# Mutating a minibinder against a DUF4864 protein

The target was a DUF4864 domain-containing protein from Paracoccaceae, possibly just one domain of it. The site joined a helical patch, mixing greasy and basic side chains, to neighbouring strands.

Target sequence: MKQIILAILIVVGMSARDANADEARNMAVENVITRQIEAFRADDVERAFEFASPTIQRIFRNPQVFGHMVQHGYPMVWRAGDVEFLELRMVDGQLKQKVGIRDTTGDTHLLDYHMIKQDGTWKINGVELLKLPGMAV

The starting 89-residue minibinder: MKVEVDFGDLELSEEEREKIEDRVEEIAEIVAEAKRDEIEEGPDGLTFTIKIEKVSPVDGGYLVKVKEAKLKSGGLVISITLPFFLVPQ

Here is the predicted structure of the unmutated complex.
């Protein structure tokens, strides 16, 4: 009984530590994406722009141009309905978060958020629109 | 650096083509700087290539939808994720 209790504590301690590390990373990435989406909903393009990587900020120059691009190129992100975080994986040294977003018409879009870590903070370095499996003409 | 813009079969005015090309030249320099640790300029220099899928008028300019963007040096090729950009009027 004493040895069984000790073995259980060791397993629980290791699992709790690993789960906390994975959960902290996953939450940090999800939090960045969620906060940018919330900023768009609030018409706060200045705040939304802060979550973009330095490269994206240079390409789009300022929050107003960035927000205008998102409004027209990514309307499902500009006014997102339900957001579902899917697979998070490393691809060629870049962390990618797959996200399902339901738009205001009820249609579902699949996106791939390309994440980089800059000075200890996760930033969005690109968003790729993906085709849904089984969507054919 | 060489910048190659492929408009495909799009019917664009000369003014539209020039504005998009100027914007792409700016973007190419930014991308090359961002990727300097991943791809080095070889003896033939860097080439940024971009294929344009669609150009749509929007408030304040044009929304450009990108089919493909690549940064090349010799035999090395990096794909660039840039599905959209704006060209202001």
């Amino acid at each position: 009984m004493k040895q069984i209790i000790l073995a259980i504590l060791i397993v629980v301690g290791m699992s709790a530590r690993d789960a906390n590390a994975d959960e902290a990373r996953n939450m940090a990435v999800e939090n960045v994406i969620t906060r940018q989406i919330e900023a768009f909903r609030a018409d706060d393009v200045e705040r939304a722009f802060e979550f973009a990587s330095p490269t994206i900020q240079r390409i789009f120059r300022n929050p107003q141009v960035f927000g205008h691009m998102v409004q027209h190129g990514y309307p499902m992100v500009w006014r997102a309905g339900d957001v579902e975080f899917l697979e998070l994986r490393m691809v060629d040294g870049q962390l990618k978060q797959k996200v399902g977003i339901r738009d205001t018409t009820g249609d579902t879009h699949l996106l791939d958020y390309h994440m980089i870590k800059q000075d200890g903070t996760w930033k969005i370095n690109g968003v790729e629109l993906l085709k849904l499996p089984g969507m054919a003409v | 650096m060489k910048v190659e813009v492929d408009f495909g079969d799009l019917e664009l005015s000369e003014e539209e083509r020039e504005k998009i090309e100027d914007r792409v030249e700016e973007i190419a320099e930014i991308v090359a700087e961002a990727k300097r640790d991943e791809i080095e300029e070889g003896p033939d220099g860097l080439t940024f290539t971009i294929k344009i899928e669609k150009v749509s008028p929007v408030d304040g300019g044009y929304l450009v939808k990108v089919k493909e963007a690549k940064l090349k040096s010799g035999g090395l090729v990096i794909s660039i994720t840039l599905p959209f950009f704006l060209v202001p009027q």

Every structure and binding effect here was predicted by computer, not measured at the bench. All mutations were in the binder, and each trial modified, and was compared with, the current lead.

## Trial 1: Arg23 to Lys, Phe84 to Tyr

Arg23 hydrogen-bonded to the backbone of target Ile59, near the like-charged target Arg61. Phe84, on a strand, lay against target Met69, Gly73, Tyr74 and Leu129.

The pair was predicted to be helpful and became the lead. Lysine behaved like arginine, while tyrosine left Leu129 but hydrogen-bonded to the Gly73 backbone. Its hydroxyl may explain the gain, though neither mutation was tested alone.

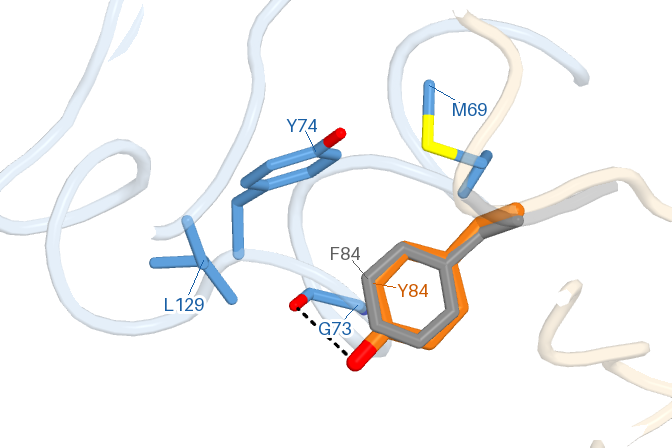
Phe84 to Tyr, with the old side chain gray, the new one orange, and target Met69, Gly73, Tyr74 and Leu129 blue. Only one of the repeated predictions is pictured each time, with dashes for its possible hydrogen bonds; the description keeps to bonds found in a majority of the models.

## Trial 2: Glu33 to Lys

Glu33, on the first helix, grazed target Arg58. Reversing its charge was predicted to be harmful. Lysine found no steady partner, and binder Leu82 left target Phe60. A positive charge probably sat poorly near the arginine.

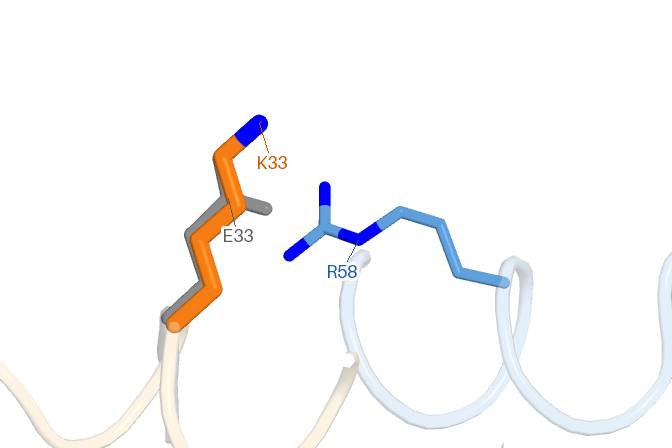
Glu33 to Lys beside target Arg58.

## Trial 3: Glu26 to Tyr, Ile30 to Ala, Thr81 to Ile, Leu86 to Gln

On the target, Glu26 formed a salt bridge with Arg61, and Ile30 touched Arg58 and Ile59. Thr81 hydrogen-bonded to target His114 and touched Gly126, while Leu86 covered target Val65, His68 and Met69.

The set was predicted to be very harmful, leaving no reliable binding mode. Giving up polar bonds and hydrophobic surface together may have been too much.

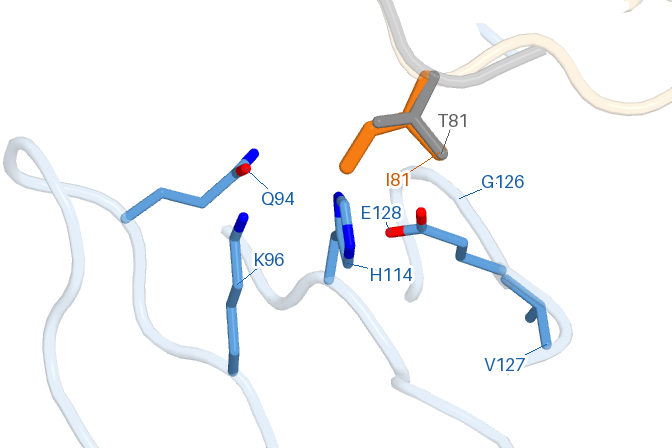
Thr81 to Ile, laid onto the earlier pose, near target His114 and Gly126.

## Trial 4: Leu82 to Val

Leu82, in a loop, rested on target Ile59 and Phe60. Valine was predicted to be very harmful, and the binder could not be placed confidently. Perhaps the shorter, beta-branched side chain fitted the loop badly.

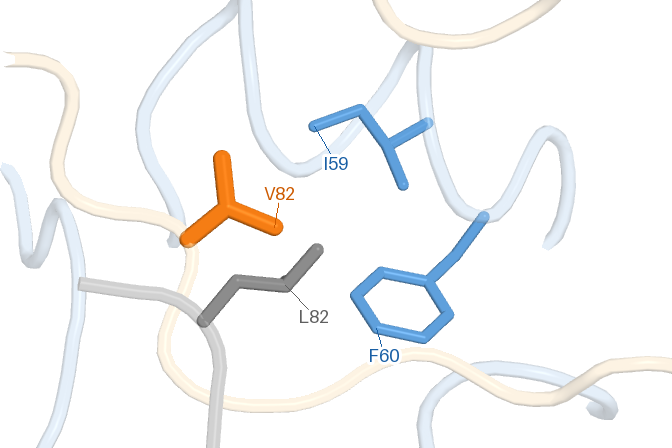
Leu82 to Val beside target Ile59 and Phe60.

## Trial 5: Leu82 to Phe

The same leucine, against target Ile59 and Phe60, became aromatic. This too was predicted to be very harmful, with the pose uncertain. Shrinking and enlarging both failed, suggesting that shape mattered beyond hydrophobicity.

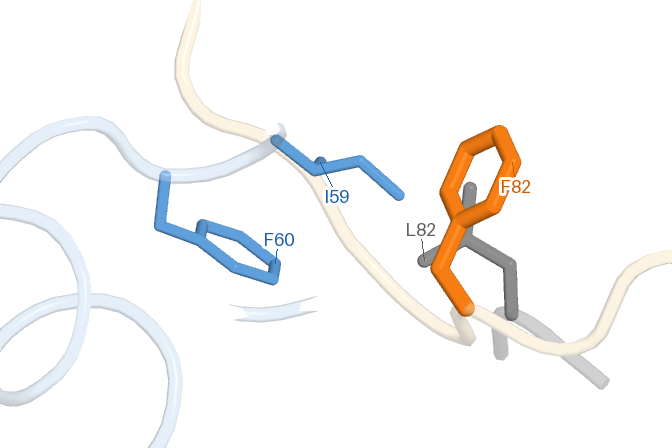
Leu82 to Phe beside target Ile59 and Phe60.

## Trial 6: Phe85 to Val, Leu86 to Ile

Phe85 brushed target Phe60, and Leu86 covered target Val65, His68 and Met69. Predicted to be harmless but no improvement, the pair was not kept.

Valine still brushed Phe60, which binder Leu82 left, and isoleucine retained Val65 and Met69. Branched hydrophobic residues, well suited to strands, apparently sufficed.

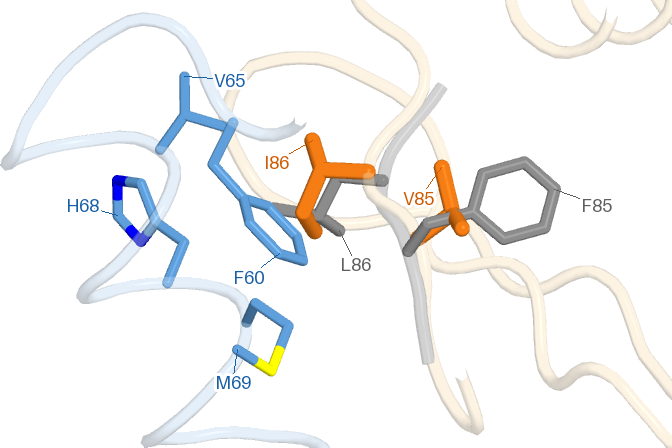
Phe85 to Val and Leu86 to Ile, with target Phe60, Val65, His68 and Met69.

## Trial 7: Ile27 to Arg, Ile30 to Leu, Leu63 to Val, Tyr84 to Leu

Both isoleucines touched target Ile59, with Ile30 also reaching target Arg58. Leu63 met target His72, and Tyr84 lay on target Met69, Gly73 and Tyr74.

Together the mutations were predicted to be very harmful, and no trustworthy pose emerged. Charge against Ile59 and the loss of tyrosine's ring and hydrogen bond were both plausible causes.

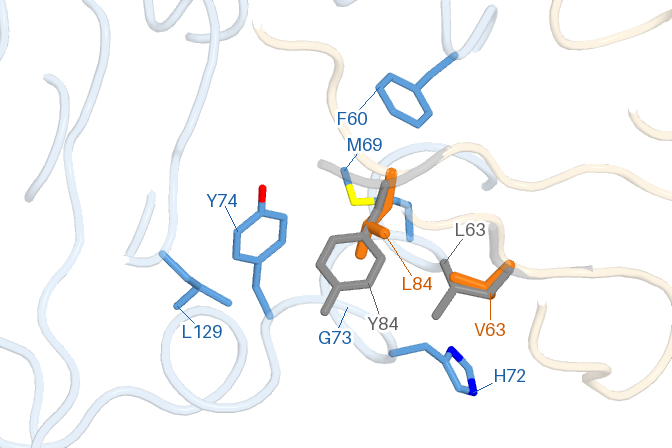
Tyr84 to Leu and Leu63 to Val, laid onto the earlier pose, with target Met69, His72, Gly73 and Tyr74.

## Trial 8: Ile30 to Lys, Glu33 to Asp

Ile30 leaned on target Arg58 and Ile59, and Glu33 skimmed that arginine. The combination was predicted to be very harmful, with no dependable docking. Lysine may have repelled Arg58, while aspartate has less reach and favors helices less than glutamate.

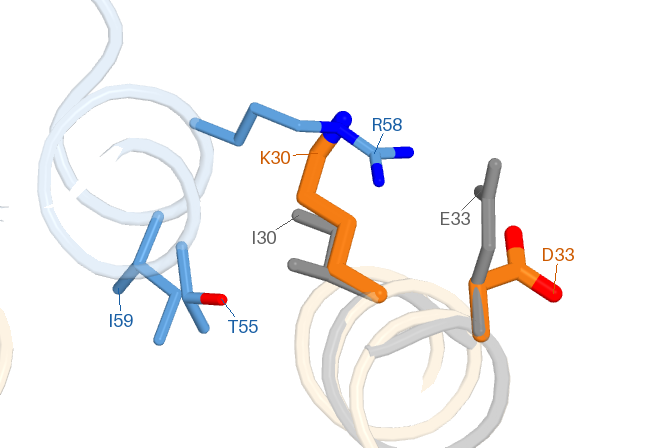
Ile30 to Lys and Glu33 to Asp, laid onto the earlier pose, near target Arg58 and Ile59.

## Trial 9: Ala34 to Gln

Ala34 sat against target Thr55. Glutamine was predicted to be very harmful. It gained a hydrogen bond to Thr55, but binder Leu82 lost target Ile59 and Phe60. The extra bulk may have disturbed the fit.

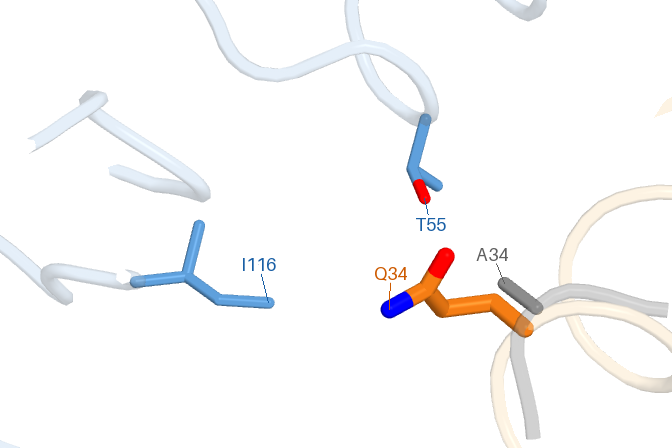
Ala34 to Gln near target Thr55 and Ile116.

## Trial 10: Phe85 to Ala

Phe85 had only a glancing contact with target Phe60. Trimming it was predicted to be very harmful. Alanine made no steady contact, binder Lys23 lost its hydrogen bond, and Leu82 lost its target contacts. Since valine had been tolerated, some hydrophobic bulk here probably supported the surrounding structure.

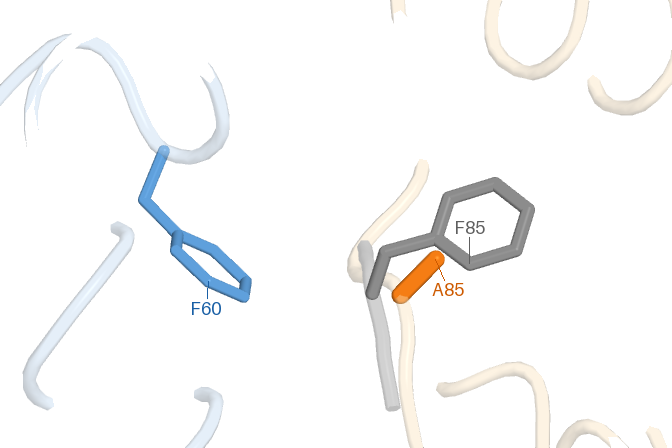
Phe85 to Ala beside target Phe60.

## Trial 11: Pro83 to Gln

Pro83, in the loop, lightly touched target Tyr74, Val127 and Glu128. Glutamine was predicted to be helpful and joined the lead.

It lay along target Glu128 and Leu129, hydrogen-bonding to Tyr74 and the Leu129 backbone. That polar reach apparently outweighed losing Thr81's hydrogen bond and Leu82's target contacts, so those were not indispensable.

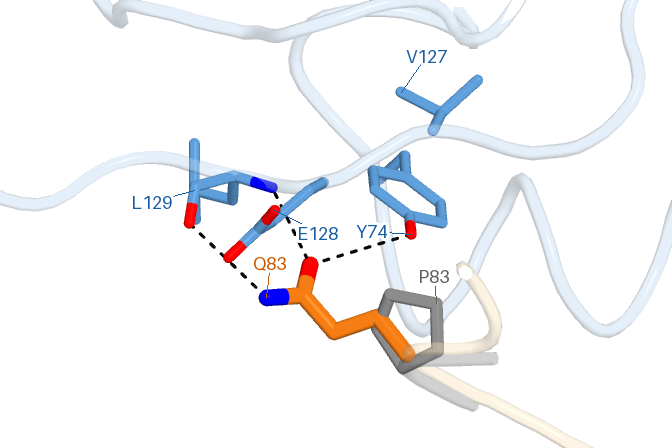
Pro83 to Gln, with target Tyr74, Val127, Glu128 and Leu129.

## Trial 12: Lys23 to Trp, Phe85 to Trp

Lys23 hydrogen-bonded to the target Ile59 backbone, and Phe85 brushed target Phe60. The tryptophans were predicted to be very harmful.

Trp23 traded that bond for contact with target Arg61, Trp85 merely grazed target Phe60 and Met69, and binder Tyr84 lost its hydrogen bond. Either large ring might have shifted the interface.

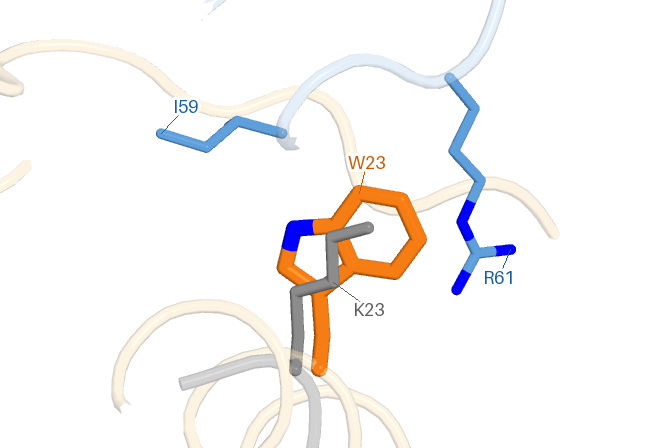
Lys23 to Trp near target Ile59 and Arg61.

## Trial 13: Glu18 to Arg, Ile39 to Leu

Neither helical Glu18 nor loop residue Ile39 steadily touched the target. The pair was predicted to be very harmful. The replacements made no steady contact either. Binder Thr81 left target Gly126 and Tyr84 lost its hydrogen bond, but the contacts offered no clear cause.

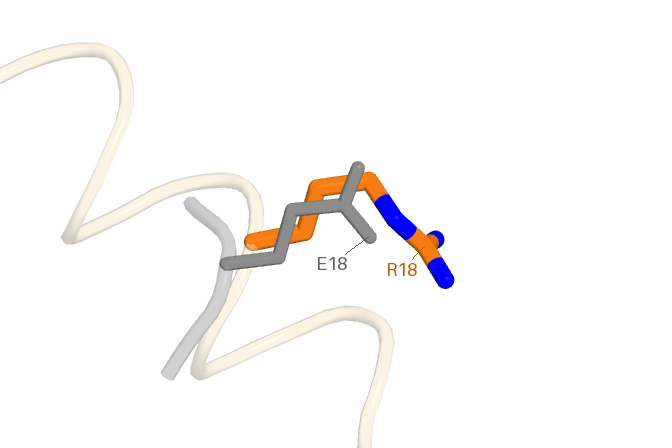
Glu18 to Arg, with no target residue close enough to draw.

## Trial 14: Lys23 to Met, Asp37 to Gly, Gly61 to Tyr, Thr81 to Pro

Lys23 bonded to the target Ile59 backbone near target Arg61, and Thr81 touched target His114 and Gly126. Asp37 and Gly61 had no steady partners. The set was predicted to be helpful and was carried forward.

Tyr61 settled on target His68, where binder Asp59 swapped a backbone hydrogen bond for packing. Pro81 kept threonine's contacts, Met23 only grazed Arg61, and Gly37 stayed clear. Added aromatic contact, reduced repulsion or a stiffer loop could each have contributed.

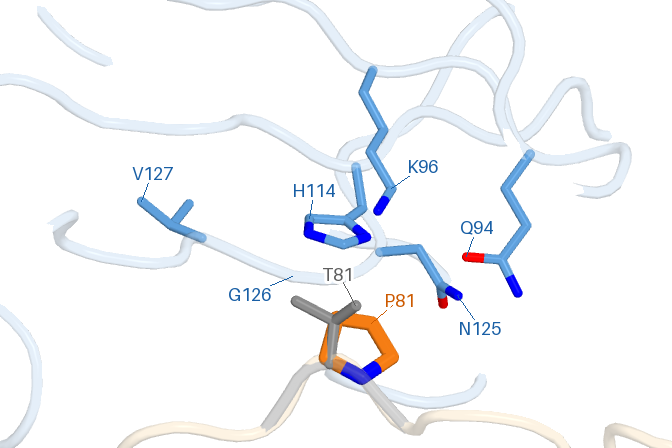
Thr81 to Pro near target His114 and Gly126.

## Trial 15: Gln83 to Ala, Leu86 to Ala

Gln83 lay along target Glu128 and Leu129, bonding to the latter's backbone. Leu86 covered target Val65, His68 and Met69.

Shortening both was predicted to be very harmful. The alanines made only faint contacts, and although binder Leu63 reached Met69, it probably could not replace the lost packing and hydrogen bond.

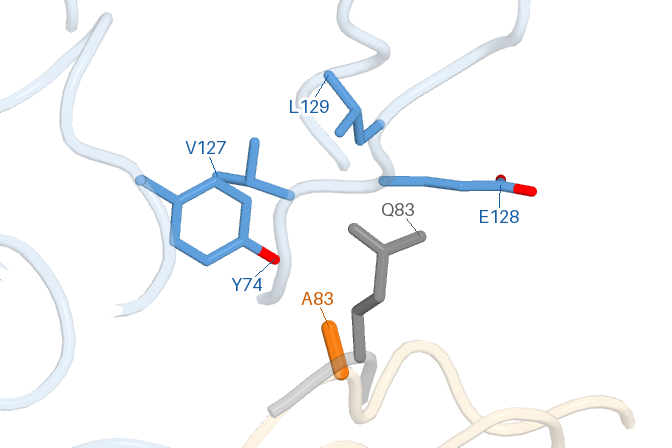
Gln83 to Ala, with target Tyr74, Val127, Glu128 and Leu129.

## Trial 16: Ile30 to Glu, Val31 to Tyr, Glu33 to Trp, Val58 to Thr

Ile30 touched target Arg58 and Ile59, and Glu33 now formed a salt bridge with that arginine. Val31 had no steady contact, and Val58 met target His72. Predicted to be harmless, with no net gain, the set was left behind.

Glu30 took over the salt bridge from position 33, Tyr31 reached target Thr55 and Ile59, and Thr58 hydrogen-bonded to target His68. Binder Asp59 and Pro81 lost some packing, so gains and losses seemingly balanced.

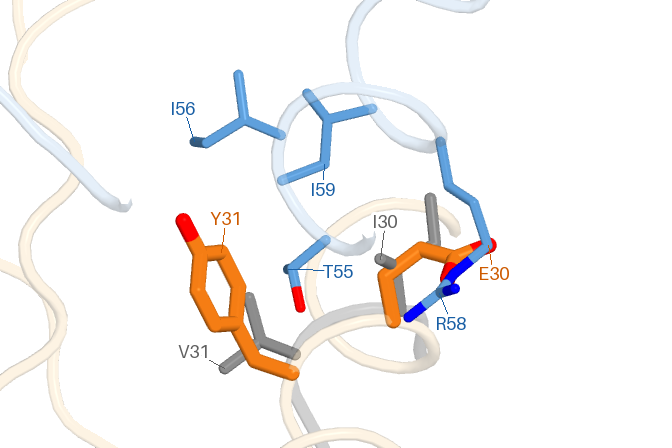
Ile30 to Glu and Val31 to Tyr, with target Thr55, Arg58 and Ile59.

## Trial 17: Glu26 to Ala, Ile27 to Glu, Val58 to Leu, Pro81 to Tyr

Glu26 paired with target Arg61, Ile27 touched target Ile59, Val58 met target His72, and Pro81 rested on target His114 and Gly126.

These mutations were predicted to be very harmful, leaving the pose unresolved. The lost salt bridge, a charge against Ile59 or crowding could have been responsible.

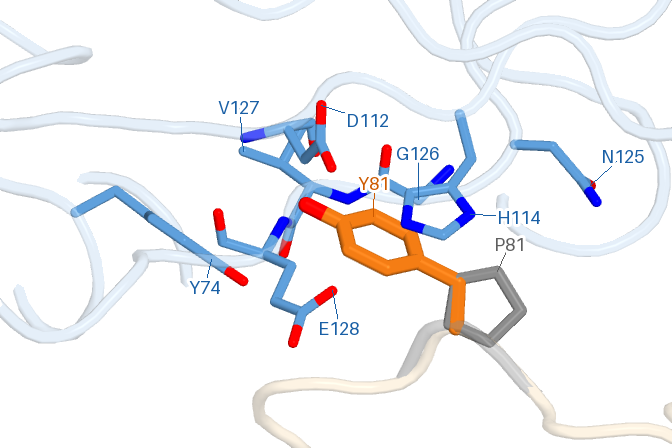
Pro81 to Tyr, laid onto the earlier pose, near target His114 and Gly126.

## Trial 18: Glu53 to Asp, Ser79 to Pro

Both sat on strands, Glu53 without steady target contact and Ser79 skimming target Gln94. The pair was predicted to be harmless, though no better, and was not retained. Their contacts were unchanged, consistent with peripheral positions.

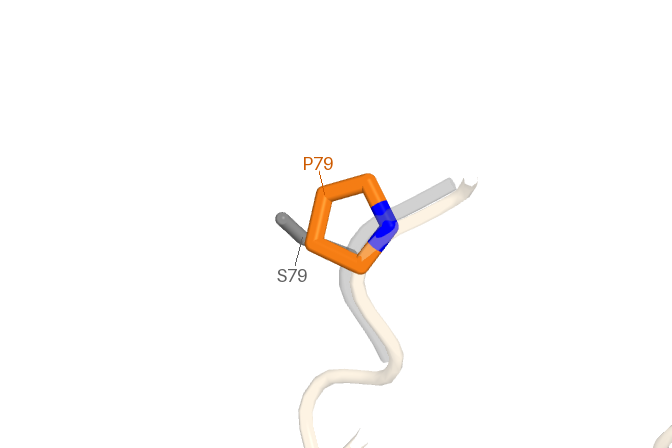
Ser79 to Pro, with no target residue close enough to draw.

## What this target wants

The best design came from trial 14. It carried Met23, Gly37, Tyr61, Pro81, Gln83 and Tyr84, and was predicted to be far better than the start, with a confidently modelled interface.

Final sequence: MKVEVDFGDLELSEEEREKIEDMVEEIAEIVAEAKRGEIEEGPDGLTFTIKIEKVSPVDGYYLVKVKEAKLKSGGLVISIPLQYFLVPQ

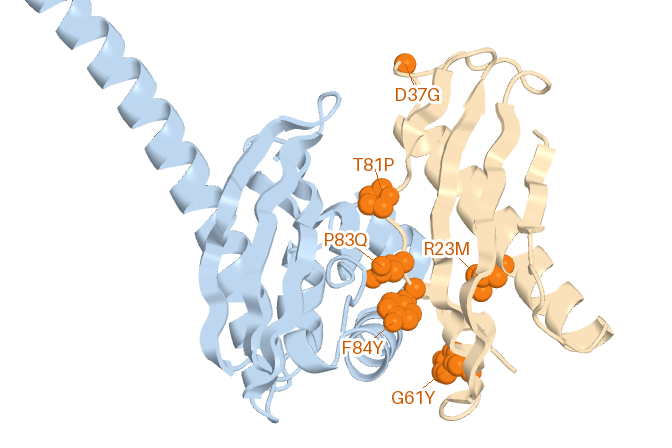
The final complex, with the target pale blue, the binder pale orange, and side chains that differ from the start as orange spheres.

On the binder's helix, the predictions favored acids at 26 and 33 facing target Arg61 and Arg58, hydrophobic residues at 27 and 30 over target Ile59, and a small residue at 34. An acid at 30 was tolerated alongside other changes.

On the strands, they favored tyrosine at 84 and hydrophobic bulk at 85 and 86, covering target Phe60, Val65, Met69 and Tyr74, with binder Val58, Tyr61 and Leu63 against target His68 and His72. In the loop, they favored a compact residue at 81, leucine at 82, and glutamine at 83 reaching the target Leu129 backbone.

They argued against positive charge near target Arg58, extra bulk at binder position 34, resizing Leu82 and trimming position 85 to alanine. Charge at 27 and tryptophan at 23 or 85 were also suspect, though tested only in combination.